The target is the TATA-box-binding protein of Pyrococcus furiosus.

Target sequence: MVDMSKVKLRIENIVASVDLFAQLDLEKVLDLCPNSKYNPEEFPGIICHLDDPKVALLIFSSGKLVVTGAKSVQDIERAVAKLAQKLKSIGVKFKRAPQIDVQNMVFSGDIGREFNLDVVALTLPNCEYEPEQFPGVIYRVKEPKSVILLFSSGKIVCSGAKSEADAWEAVRKLLRELDKYGLLEEEEEEL

Starting nanobody, numbered sequentially along the chain: EVQLVESGGGVVQPGGSLRLSCAASGFRLRRYDTYWYRQAAGIERELIASITIADYINYVDSVKGRFTISRDNSENTMYLQMNSLRAEDTGLYYCAKAKEIVPYYSPYDPRYHYWGQGTLVTVSS

Co-folded model of the target and the binder:
């Protein structure tokens, strides 16, 4: 078991799909969202930007939504509840409670130490490093499927995870591989 | 220097098959979320298939079970295998890539992609 006590992760973006279980008249819904765009020739749904919580809602006539830009699941729930309340005010009836399904989470974080990325790239399997194109190591986790970007500062970005638990497990697997190949040892100085 | 070049479009009868290719240069396909879109006449581009940097594959309902997205990393080429084609599949097909390795934006927001020029698919009886 690698020591995870110095690892920090925070949610930067969540994308979720939602089913409201109601058919929607998008012309009427457009009037409910003051900061919205609807051009069905360009996109078959309403794009509605909320200020509180700060998210974007993509609203389809089927009662399906996409919520993006959220930094917490609570904000997704708040956004959906606000929309549902407005829809009730115009007579929409829901067959059941909204179903929220998280599709992707992006985390930023810190492993708590610095790395020589040239050494990491030469040693760690299943990673890519081309600093002229991108200044971080790209590490792919097969299970749970995700990608971790590792920077020389020890900062990370984890994308592709569908839950916070999956993001933490992906980072744990990266640390196990770094440890396995001797890349977590601190002081390699020789005198 | 980023380029995406689609090919493999053509005229096909309903029920037929086509394989589209998207040759990429100036970047590695596997490092980005990548997409296939289509555009029917008079309609805005529709996202139909995607493969994420983490290898999650998604399809719009209208093509599930008929279309298959894939990537060949050694050839830096993305494919769309289209089977059981229908008249409503007629349109201009584009491949696209996310502008950033970790896109913070919806794949349904095309402002944050690089685009190919498209290849025409016509399904006619």
């Amino acid at each position: 078991m690698v020591d995870m006590s110095k690892v920090k992760l925070r949610i930067e973006n969540i994308v979720a799909s939602v089913d409201l279980f109601a058919q929607l008249d998008l012309e009427k819904v457009l009037d409910l969202c003051p900061n919205s765009k609807y051009n069905p020739e360009e996109f078959p749904g309403i794009i509605c930007h909320l200020d509180d919580p700060k998210v974007a809602l993509l609203i389809f006539s089927s009662g399906k939504l996409v919520v993006t830009g959220a930094k917490s699941v609570q904000d997704i729930e708040r956004a959906v509840a606000k929309l549902a309340q407005k829809l009730k005010s115009i007579g929409v009836k829901f067959k059941r409670a909204p179903q929220i399904d998280v599709q992707n989470m992006v985390f930023s974080g810190d492993i708590g130490r610095e790395f020589n990325l040239d050494v990491v790239a030469l040693t760690l399997p299943n990673c890519e490093y081309e600093p002229e194109q991108f200044p971080g190591v790209i590490y792919r986790v097969k299970e749970p499927k995700s990608v971790i970007l590792l920077f020389s500062s020890g900062k990370i970005v984890c994308s592709g995870a569908k839950s916070e638990a999956d993001a933490w497990e992906a980072v744990r697997k990266l640390l196990r591989e770094l440890d396995k190949y001797g890349l977590l040892e601190e002081e390699e100085e020789e005198l | 220097e980023v380029q995406l070049v689609e090919s493999g479009g053509g005229v096909v009868q309903p029920g037929g098959s086509l394989r589209l290719s998207c040759a990429a240069s100036g970047f590695r396909l596997r490092r980005y979320d990548t997409y296939w879109y289509r555009q029917a006449a008079g309609i805005e581009r529709e996202l139909i298939a995607s493969i994420t940097i983490a290898d999650y594959i998604n399809y719009v309902d209208s093509v599930k079970g008929r279309f298959t997205i894939s990537r060949d990393n050694s050839e830096n080429t993305m494919y769309l295998q289209m089977n059981s084609l229908r008249a409503e599949d007629t349109g201009l097909y584009y491949c696209a890539k996310a502008k950033e390795i970790v896109p913070y934006y919806s794949p349904y927001d095309p402002r944050y992609h690089y685009w190919g020029q498209g290849t025409l698919v016509t399904v006619s009886s």

The structures and binding outcomes described here are all computed, and none rests on a measurement.

The first candidate changes the binder's arginine 30 to tyrosine, isoleucine 53 to glutamine and tyrosine 104 to leucine, and is expected to leave affinity about the same. Neither it nor the starting nanobody can be placed reliably on the target, and the start remains the working design.

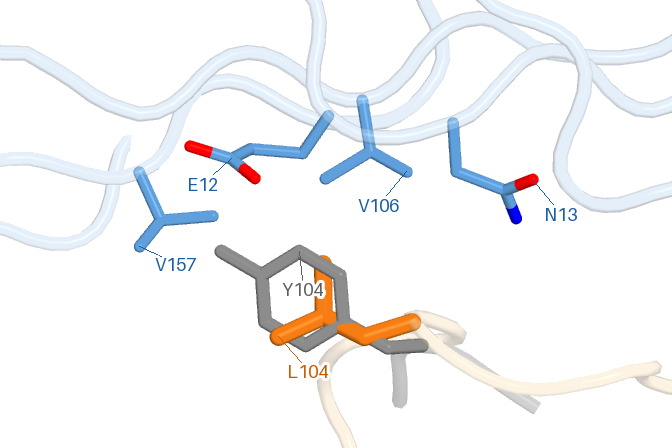
Tyrosine 104 to leucine, with the old side chain in gray, the new in orange, and target Glu12, Asn13, Val106 and Val157 in blue. Here and below, any dashes link polar atoms that lie close in one sampled model; a bond that most other predictions lack is treated as absent in the text.

Changing arginine 31 to lysine, aspartate 55 to glutamate and isoleucine 101 to lysine gives a poorer predicted binder. Its placement is also uncertain, so no contact accounts for the decline.

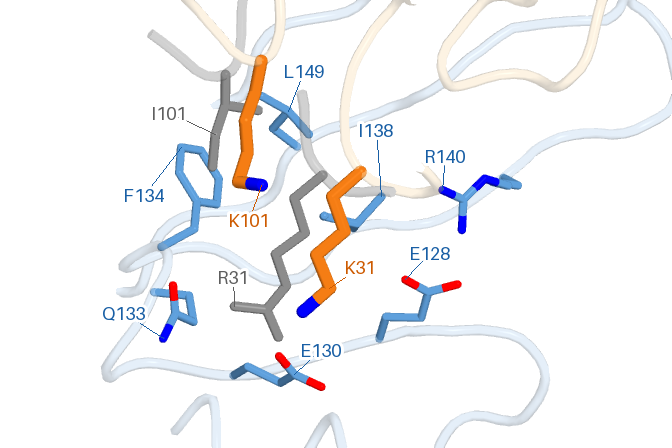
Arginine 31 to lysine and isoleucine 101 to lysine, with target Glu128, Glu130, Phe134 and Leu149.

With isoleucine 101 to phenylalanine, tyrosine 104 to glutamate and tyrosine 108 to valine, the nanobody is predicted to bind more weakly. Again there is no dependable interface to interpret.

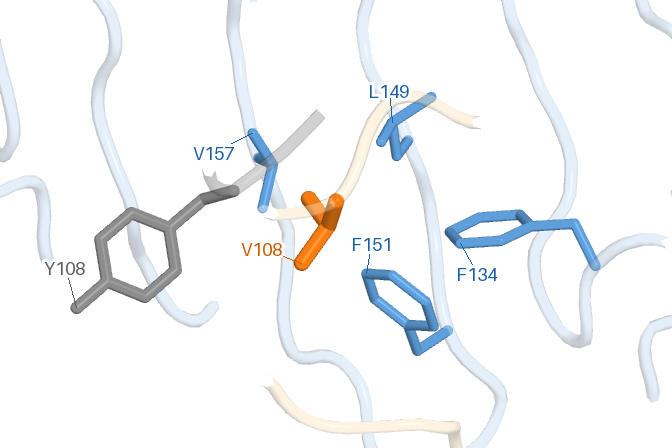
Tyrosine 108 to valine, with the old binder overlaid on the new pose, near target Phe134, Leu149 and Phe151.

Together, arginine 30 to serine, arginine 31 to tryptophan and aspartate 55 to glycine are expected to enhance affinity. A defined interface emerges. In CDR1, Trp31 hydrogen-bonds to target Glu128 and lies against it and the neighbouring Glu130, Gln133, Phe134 and Ile138. Ser30 and Gly55 make backbone hydrogen bonds to target Arg140 and Lys145, respectively. An indole offers a broad nonpolar face and a hydrogen-bond donor, which plausibly suits this mixed surface, although the edits are not separated here. This candidate becomes the working design.

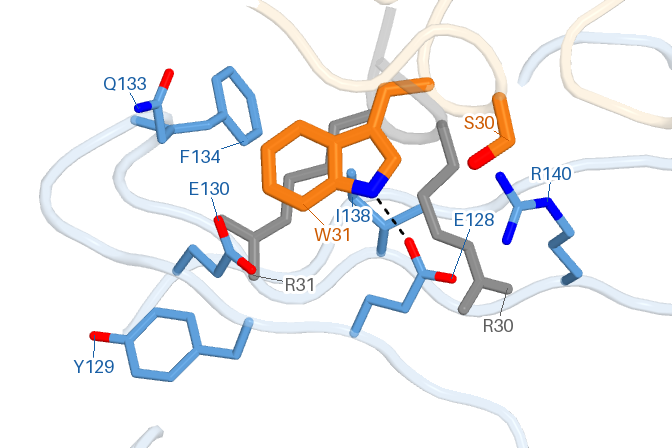
Arginine 31 to tryptophan and arginine 30 to serine, with target Glu128, Phe134, Ile138 and Arg140.

Asparagine 58 to lysine, proline 103 to serine and proline 110 to arginine leave predicted affinity essentially level. Lys58 gains a salt bridge to target Asp101 but approaches the like charge of target Lys162, while position 103 still only grazes the surface. Arg110 trades proline's packing on target Phe43 for a hydrogen bond to the backbone of target Glu42. Gains and losses may cancel, and the edits are dropped.

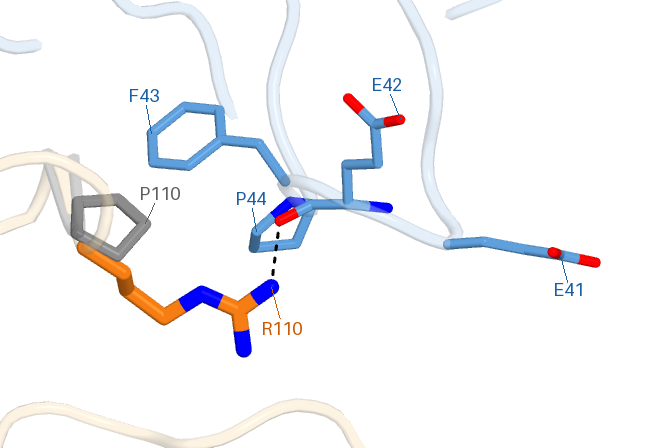
Proline 110 to arginine, beside target Glu42, Phe43 and Pro44.

A candidate carrying valine 102 to asparagine and tyrosine 105 to threonine is predicted to bind about as tightly as the working design. Asn102 gives up valine's contact with a largely nonpolar target patch, Val106, Leu149, Val157 and Ser159, and Thr105 merely brushes target Asn13. New contacts elsewhere, including a salt bridge from binder Asp61 to target Lys64, may compensate. Neither edit is kept.

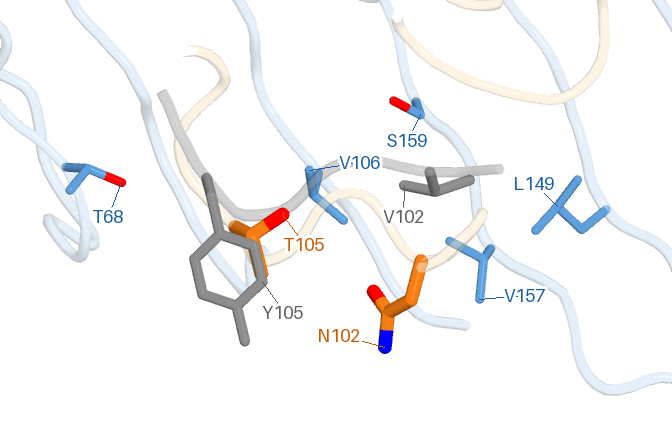
Valine 102 to asparagine and tyrosine 105 to threonine, with target Thr68, Val106, Leu149 and Val157.

Pairing serine 30 to lysine with tyrosine 108 to isoleucine is expected to reduce affinity. Lys30 keeps the backbone bond and adds a salt bridge to target Glu128. Ile108 still meets target Val66 but touches target Phe60 in place of Phe43. Losing the contact between aromatic rings may be the cost, though either edit could be responsible.

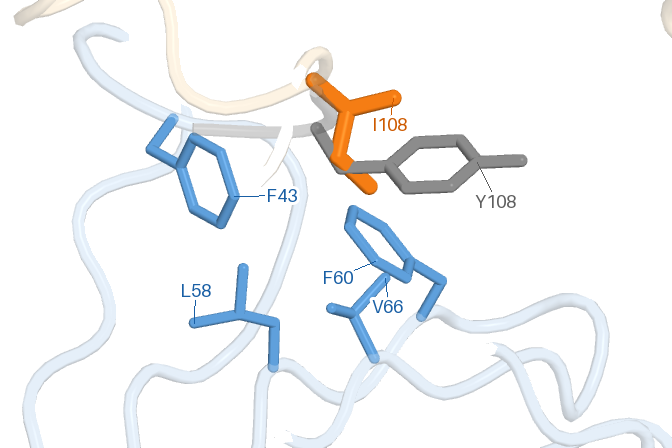
Tyrosine 108 to isoleucine, among target Phe43, Leu58, Phe60 and Val66.

Tyrosine 105 to arginine, proline 110 to arginine and arginine 111 to glutamate make a poorer predicted binder. Reversing the charge of Arg111 might ease repulsion from target Lys37, but the candidate also removes the proline resting on target Phe43. The complex becomes too uncertain to weigh these effects.

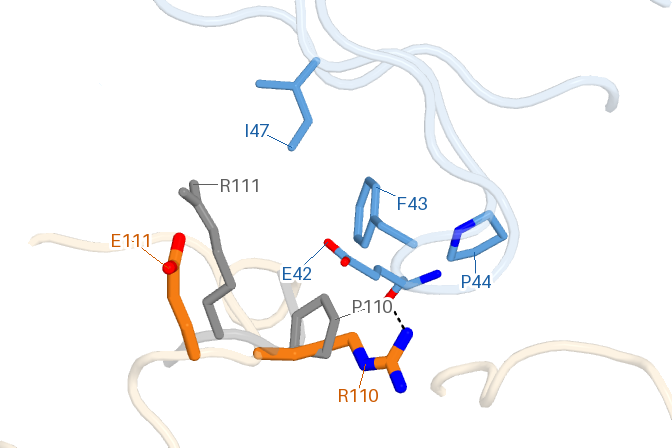
Proline 110 to arginine and arginine 111 to glutamate, with target Glu42, Phe43 and Ile47.

After isoleucine 53 to tyrosine and tyrosine 105 to threonine, the nanobody is predicted to bind more weakly, with no clear placement. In the working design, Ile53 of CDR2 sits against target Val147 and makes a backbone hydrogen bond to target Arg140. Since Thr105 is tolerated in an earlier pairing, a ring too bulky for position 53 is the likelier cause.

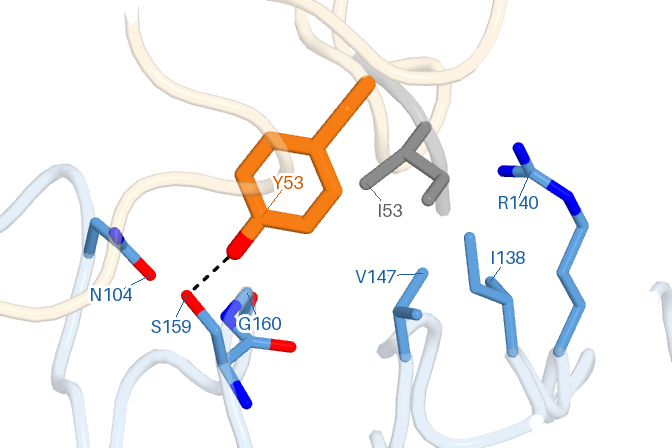
Isoleucine 53 to tyrosine, near target Ile138, Arg140 and Val147.

Glycine 55 to glutamate with valine 102 to isoleucine yields a better predicted binder. Glu55 retains the backbone bond to target Lys145, and Ile102 covers the same patch as valine, perhaps filling it more fully with its extra carbon. Elsewhere, binder Tyr56 gains a hydrogen bond to the backbone of target Gly160, and binder Tyr104 settles against target Glu12. Neither edit can be credited alone, and both enter the working design.

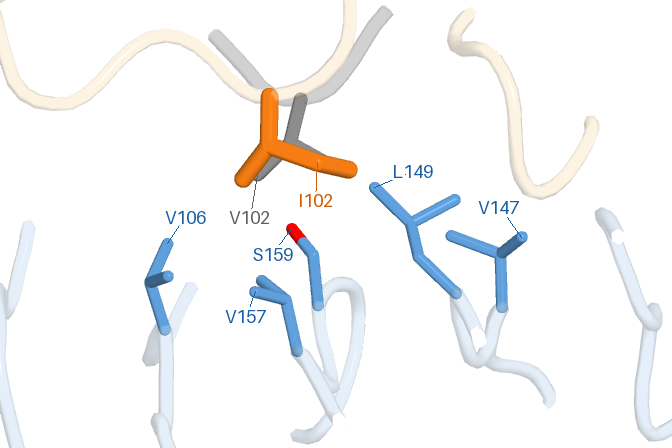
Valine 102 to isoleucine, with target Val106, Leu149, Val157 and Ser159.

The combination of tryptophan 31 to lysine, glutamate 55 to glutamine and tyrosine 104 to histidine is expected to reduce affinity sharply. It removes the indole from target Phe134 and Ile138 and the tyrosine from target Glu12 and Val106. No trustworthy pose remains, possibly because two separate footholds are disturbed at once.

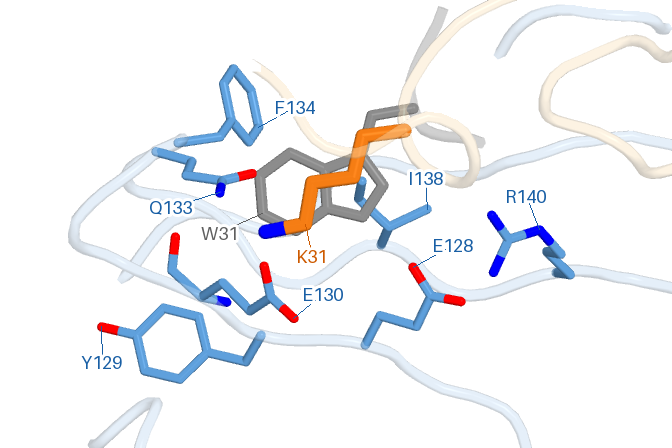
Tryptophan 31 to lysine, with target Glu128, Glu130, Phe134 and Ile138.

With glutamate 55 to aspartate as its only edit, the next candidate is predicted to bind more weakly. The charge and the backbone bond to target Lys145 survive the shortening. Binder Tyr104 loses its packing on target Glu12, but other contacts form, so the structure does not clearly explain the preference for glutamate.

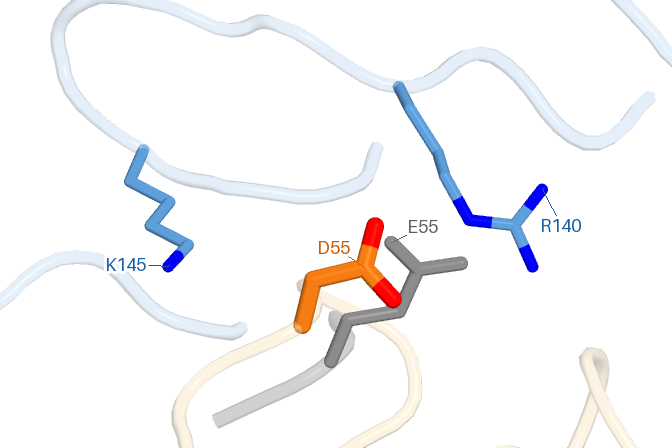
Glutamate 55 to aspartate, beside target Arg140 and Lys145.

Tryptophan 31 to arginine, on its own, gives a far poorer predicted binder. Arginine looks complementary: it forms salt bridges with target Glu128 and Glu130, hydrogen-bonds to target Gln133 and still touches target Ile138. However, packing on target Phe134 disappears, and binder Arg28 loses its own salt bridge to Glu130. The site appears to value an aromatic face over added charge pairs, which must repay the cost of shedding water.

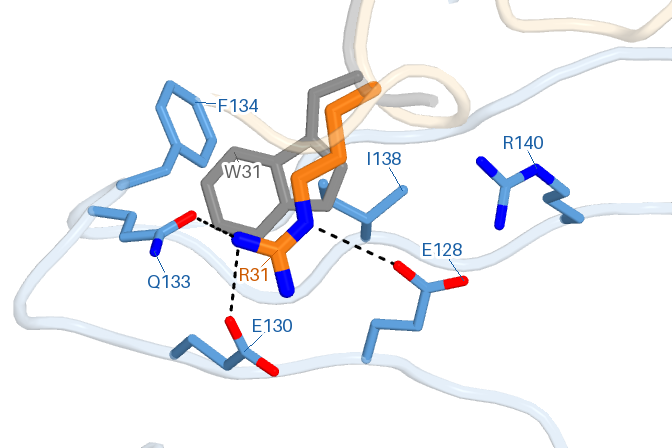
Tryptophan 31 to arginine, with target Glu128, Glu130, Gln133 and Phe134.

Isoleucine 101 to tyrosine, tyrosine 104 to asparagine and aspartate 109 to leucine are expected to reduce affinity greatly. Before these CDR3 edits, Ile101 rests on target Phe134 and Leu149, Tyr104 adds a backbone bond with target Asn13 to its packing, and Asp109 makes only glancing contact. Afterward the binding mode is unresolved, so crowding at 101 and lost packing at 104 are only possibilities.

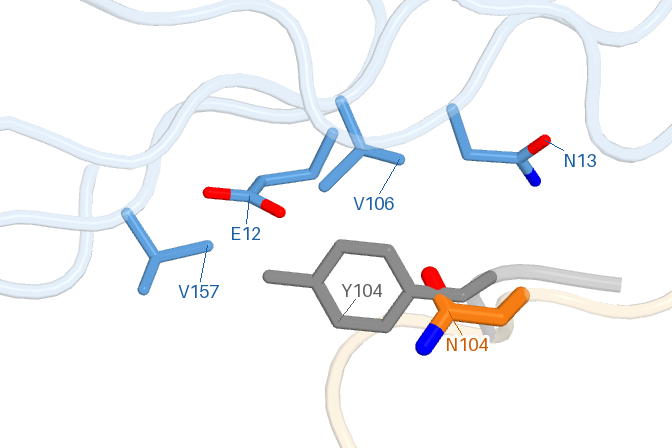
Tyrosine 104 to asparagine, near target Glu12, Asn13 and Val106.

Changing tyrosine 56 to arginine and asparagine 58 to tyrosine produces a comparable predicted binder. Arg56 preserves the hydrogen bonds to the backbones of target Lys145 and Gly160, which may explain why it is tolerated near the positive target Lys162. Position 58 makes no lasting contact before or after. The working design stands.

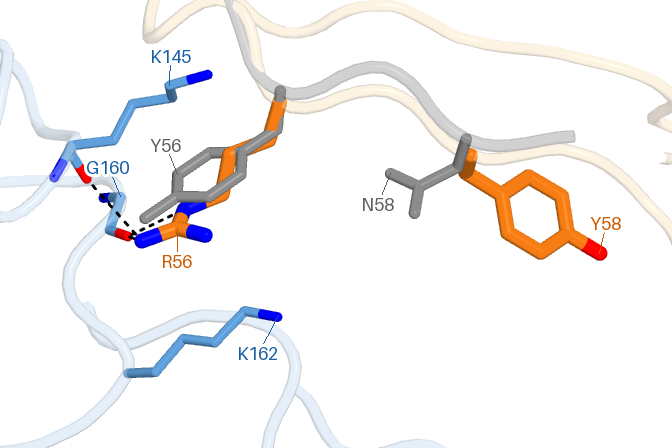
Tyrosine 56 to arginine and asparagine 58 to tyrosine, with target Lys145, Gly160 and Lys162.

A candidate with tryptophan 31 to threonine, glutamate 55 to aspartate and tyrosine 105 to arginine is predicted to bind much more weakly, and cannot be positioned with confidence. Threonine is probably too small to span the surface the indole covers, though Asp55 is unfavorable by itself and Arg105 may also contribute.

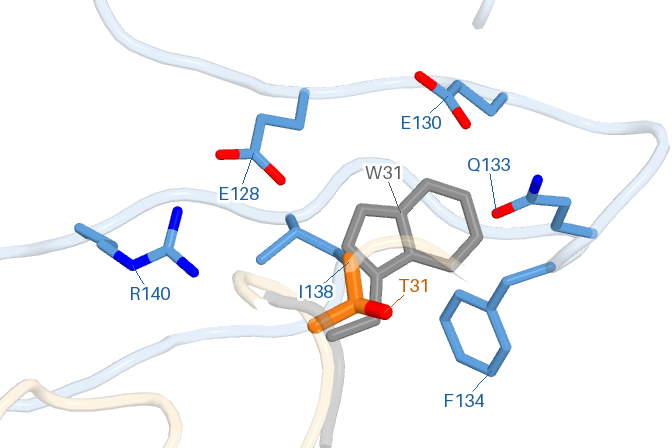
Tryptophan 31 to threonine, with target Glu128, Phe134 and Ile138.

Serine 30 to arginine, glutamate 55 to aspartate and arginine 111 to glutamate make little difference to expected affinity. Both backbone bonds, at 30 and 55, persist, and Glu111 has no stable partner. Arg30 pairs with target Glu128 while lying near the like-charged target Arg140. Binder Glu44 gains contacts with target Glu41 and Glu42, while binder Pro110 loses its packing on target Phe43. The additions may offset the cost of Asp55, but the edits are not adopted.

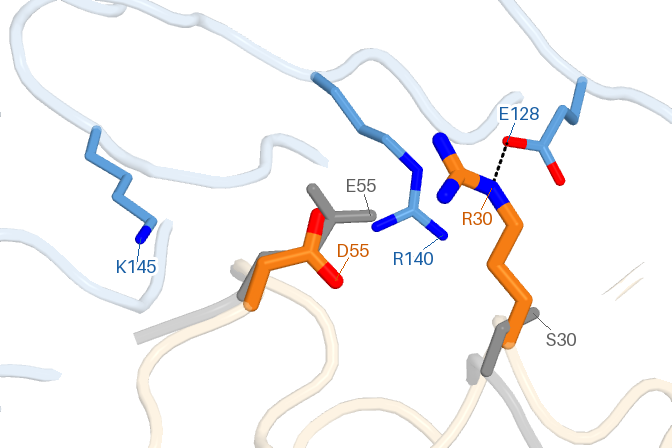
Serine 30 to arginine and glutamate 55 to aspartate, with target Glu128, Arg140 and Lys145.

With serine 106 to glutamate alone, the nanobody is predicted to bind more tightly. Serine lies against target Leu58 and Thr68, whereas glutamate lies along target Ala56 and Thr68 and hydrogen-bonds to target His49. Reaching this polar partner probably helps, as may new packing of framework Glu44 on target Pro40 and Glu41. The edit joins the working design.

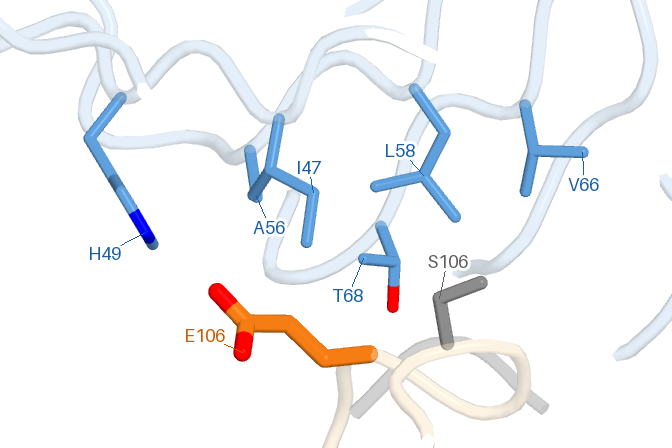
Serine 106 to glutamate, with target His49, Ala56, Leu58 and Thr68.

Isoleucine 53 to phenylalanine with tyrosine 56 to glutamate makes a far poorer predicted binder, lacking any reliable pose. A ring again replaces the isoleucine against target Val147, and glutamate may not reproduce tyrosine's packing on target Lys145, Gly160 and Lys162, despite its complementary charge. The two effects cannot be separated.

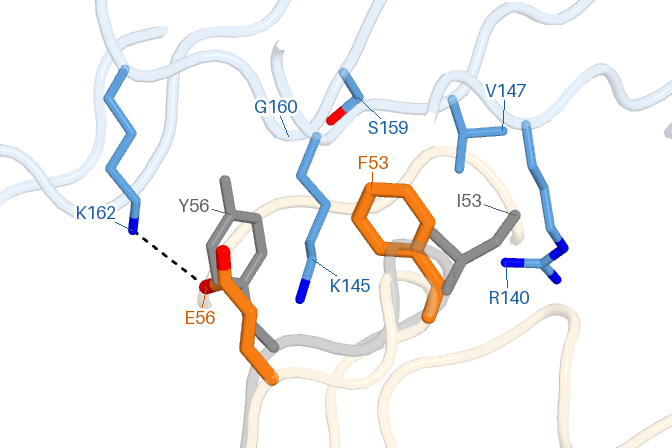
Isoleucine 53 to phenylalanine and tyrosine 56 to glutamate, with target Lys145, Val147, Gly160 and Lys162.

The best design overall carries Ser30, Trp31, Glu55, Ile102 and Glu106. It is a far better predicted binder than the start, with an interface modelled at moderate confidence.

Final sequence: EVQLVESGGGVVQPGGSLRLSCAASGFRLSWYDTYWYRQAAGIERELIASITIAEYINYVDSVKGRFTISRDNSENTMYLQMNSLRAEDTGLYYCAKAKEIIPYYEPYDPRYHYWGQGTLVTVSS

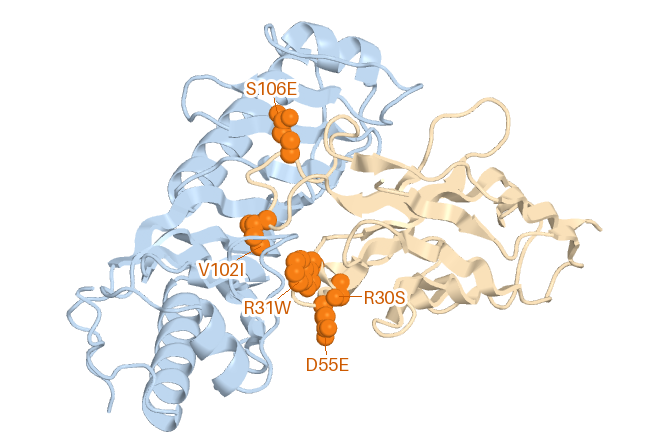
The whole final complex, with the target in pale blue, the binder in pale orange and side chains that differ from the start as orange spheres.

Against this target, the predictions most clearly favor tryptophan at binder position 31, covering target Phe134 and Ile138 while bonding to target Glu128. Single edits also support glutamate at 106, within reach of target His49, and glutamate over aspartate at 55. The favored design sets isoleucines at 53, 101 and 102 against the target's nonpolar surface, although asparagine at 102 is tolerated in one pairing. It keeps tyrosines at 104 and 108 for packing, and at 56 a residue able to hydrogen-bond to the target backbone. Positions 30, 53 and 55 add backbone hydrogen bonds to target Arg140 and Lys145.

The predictions disfavor exchanging Trp31 for a positive side chain, even where salt bridges result. On the less certain evidence of combined edits, they also argue against a small residue at 31, aromatic rings at 53 or 101, and giving up the tyrosines at 104 and 108.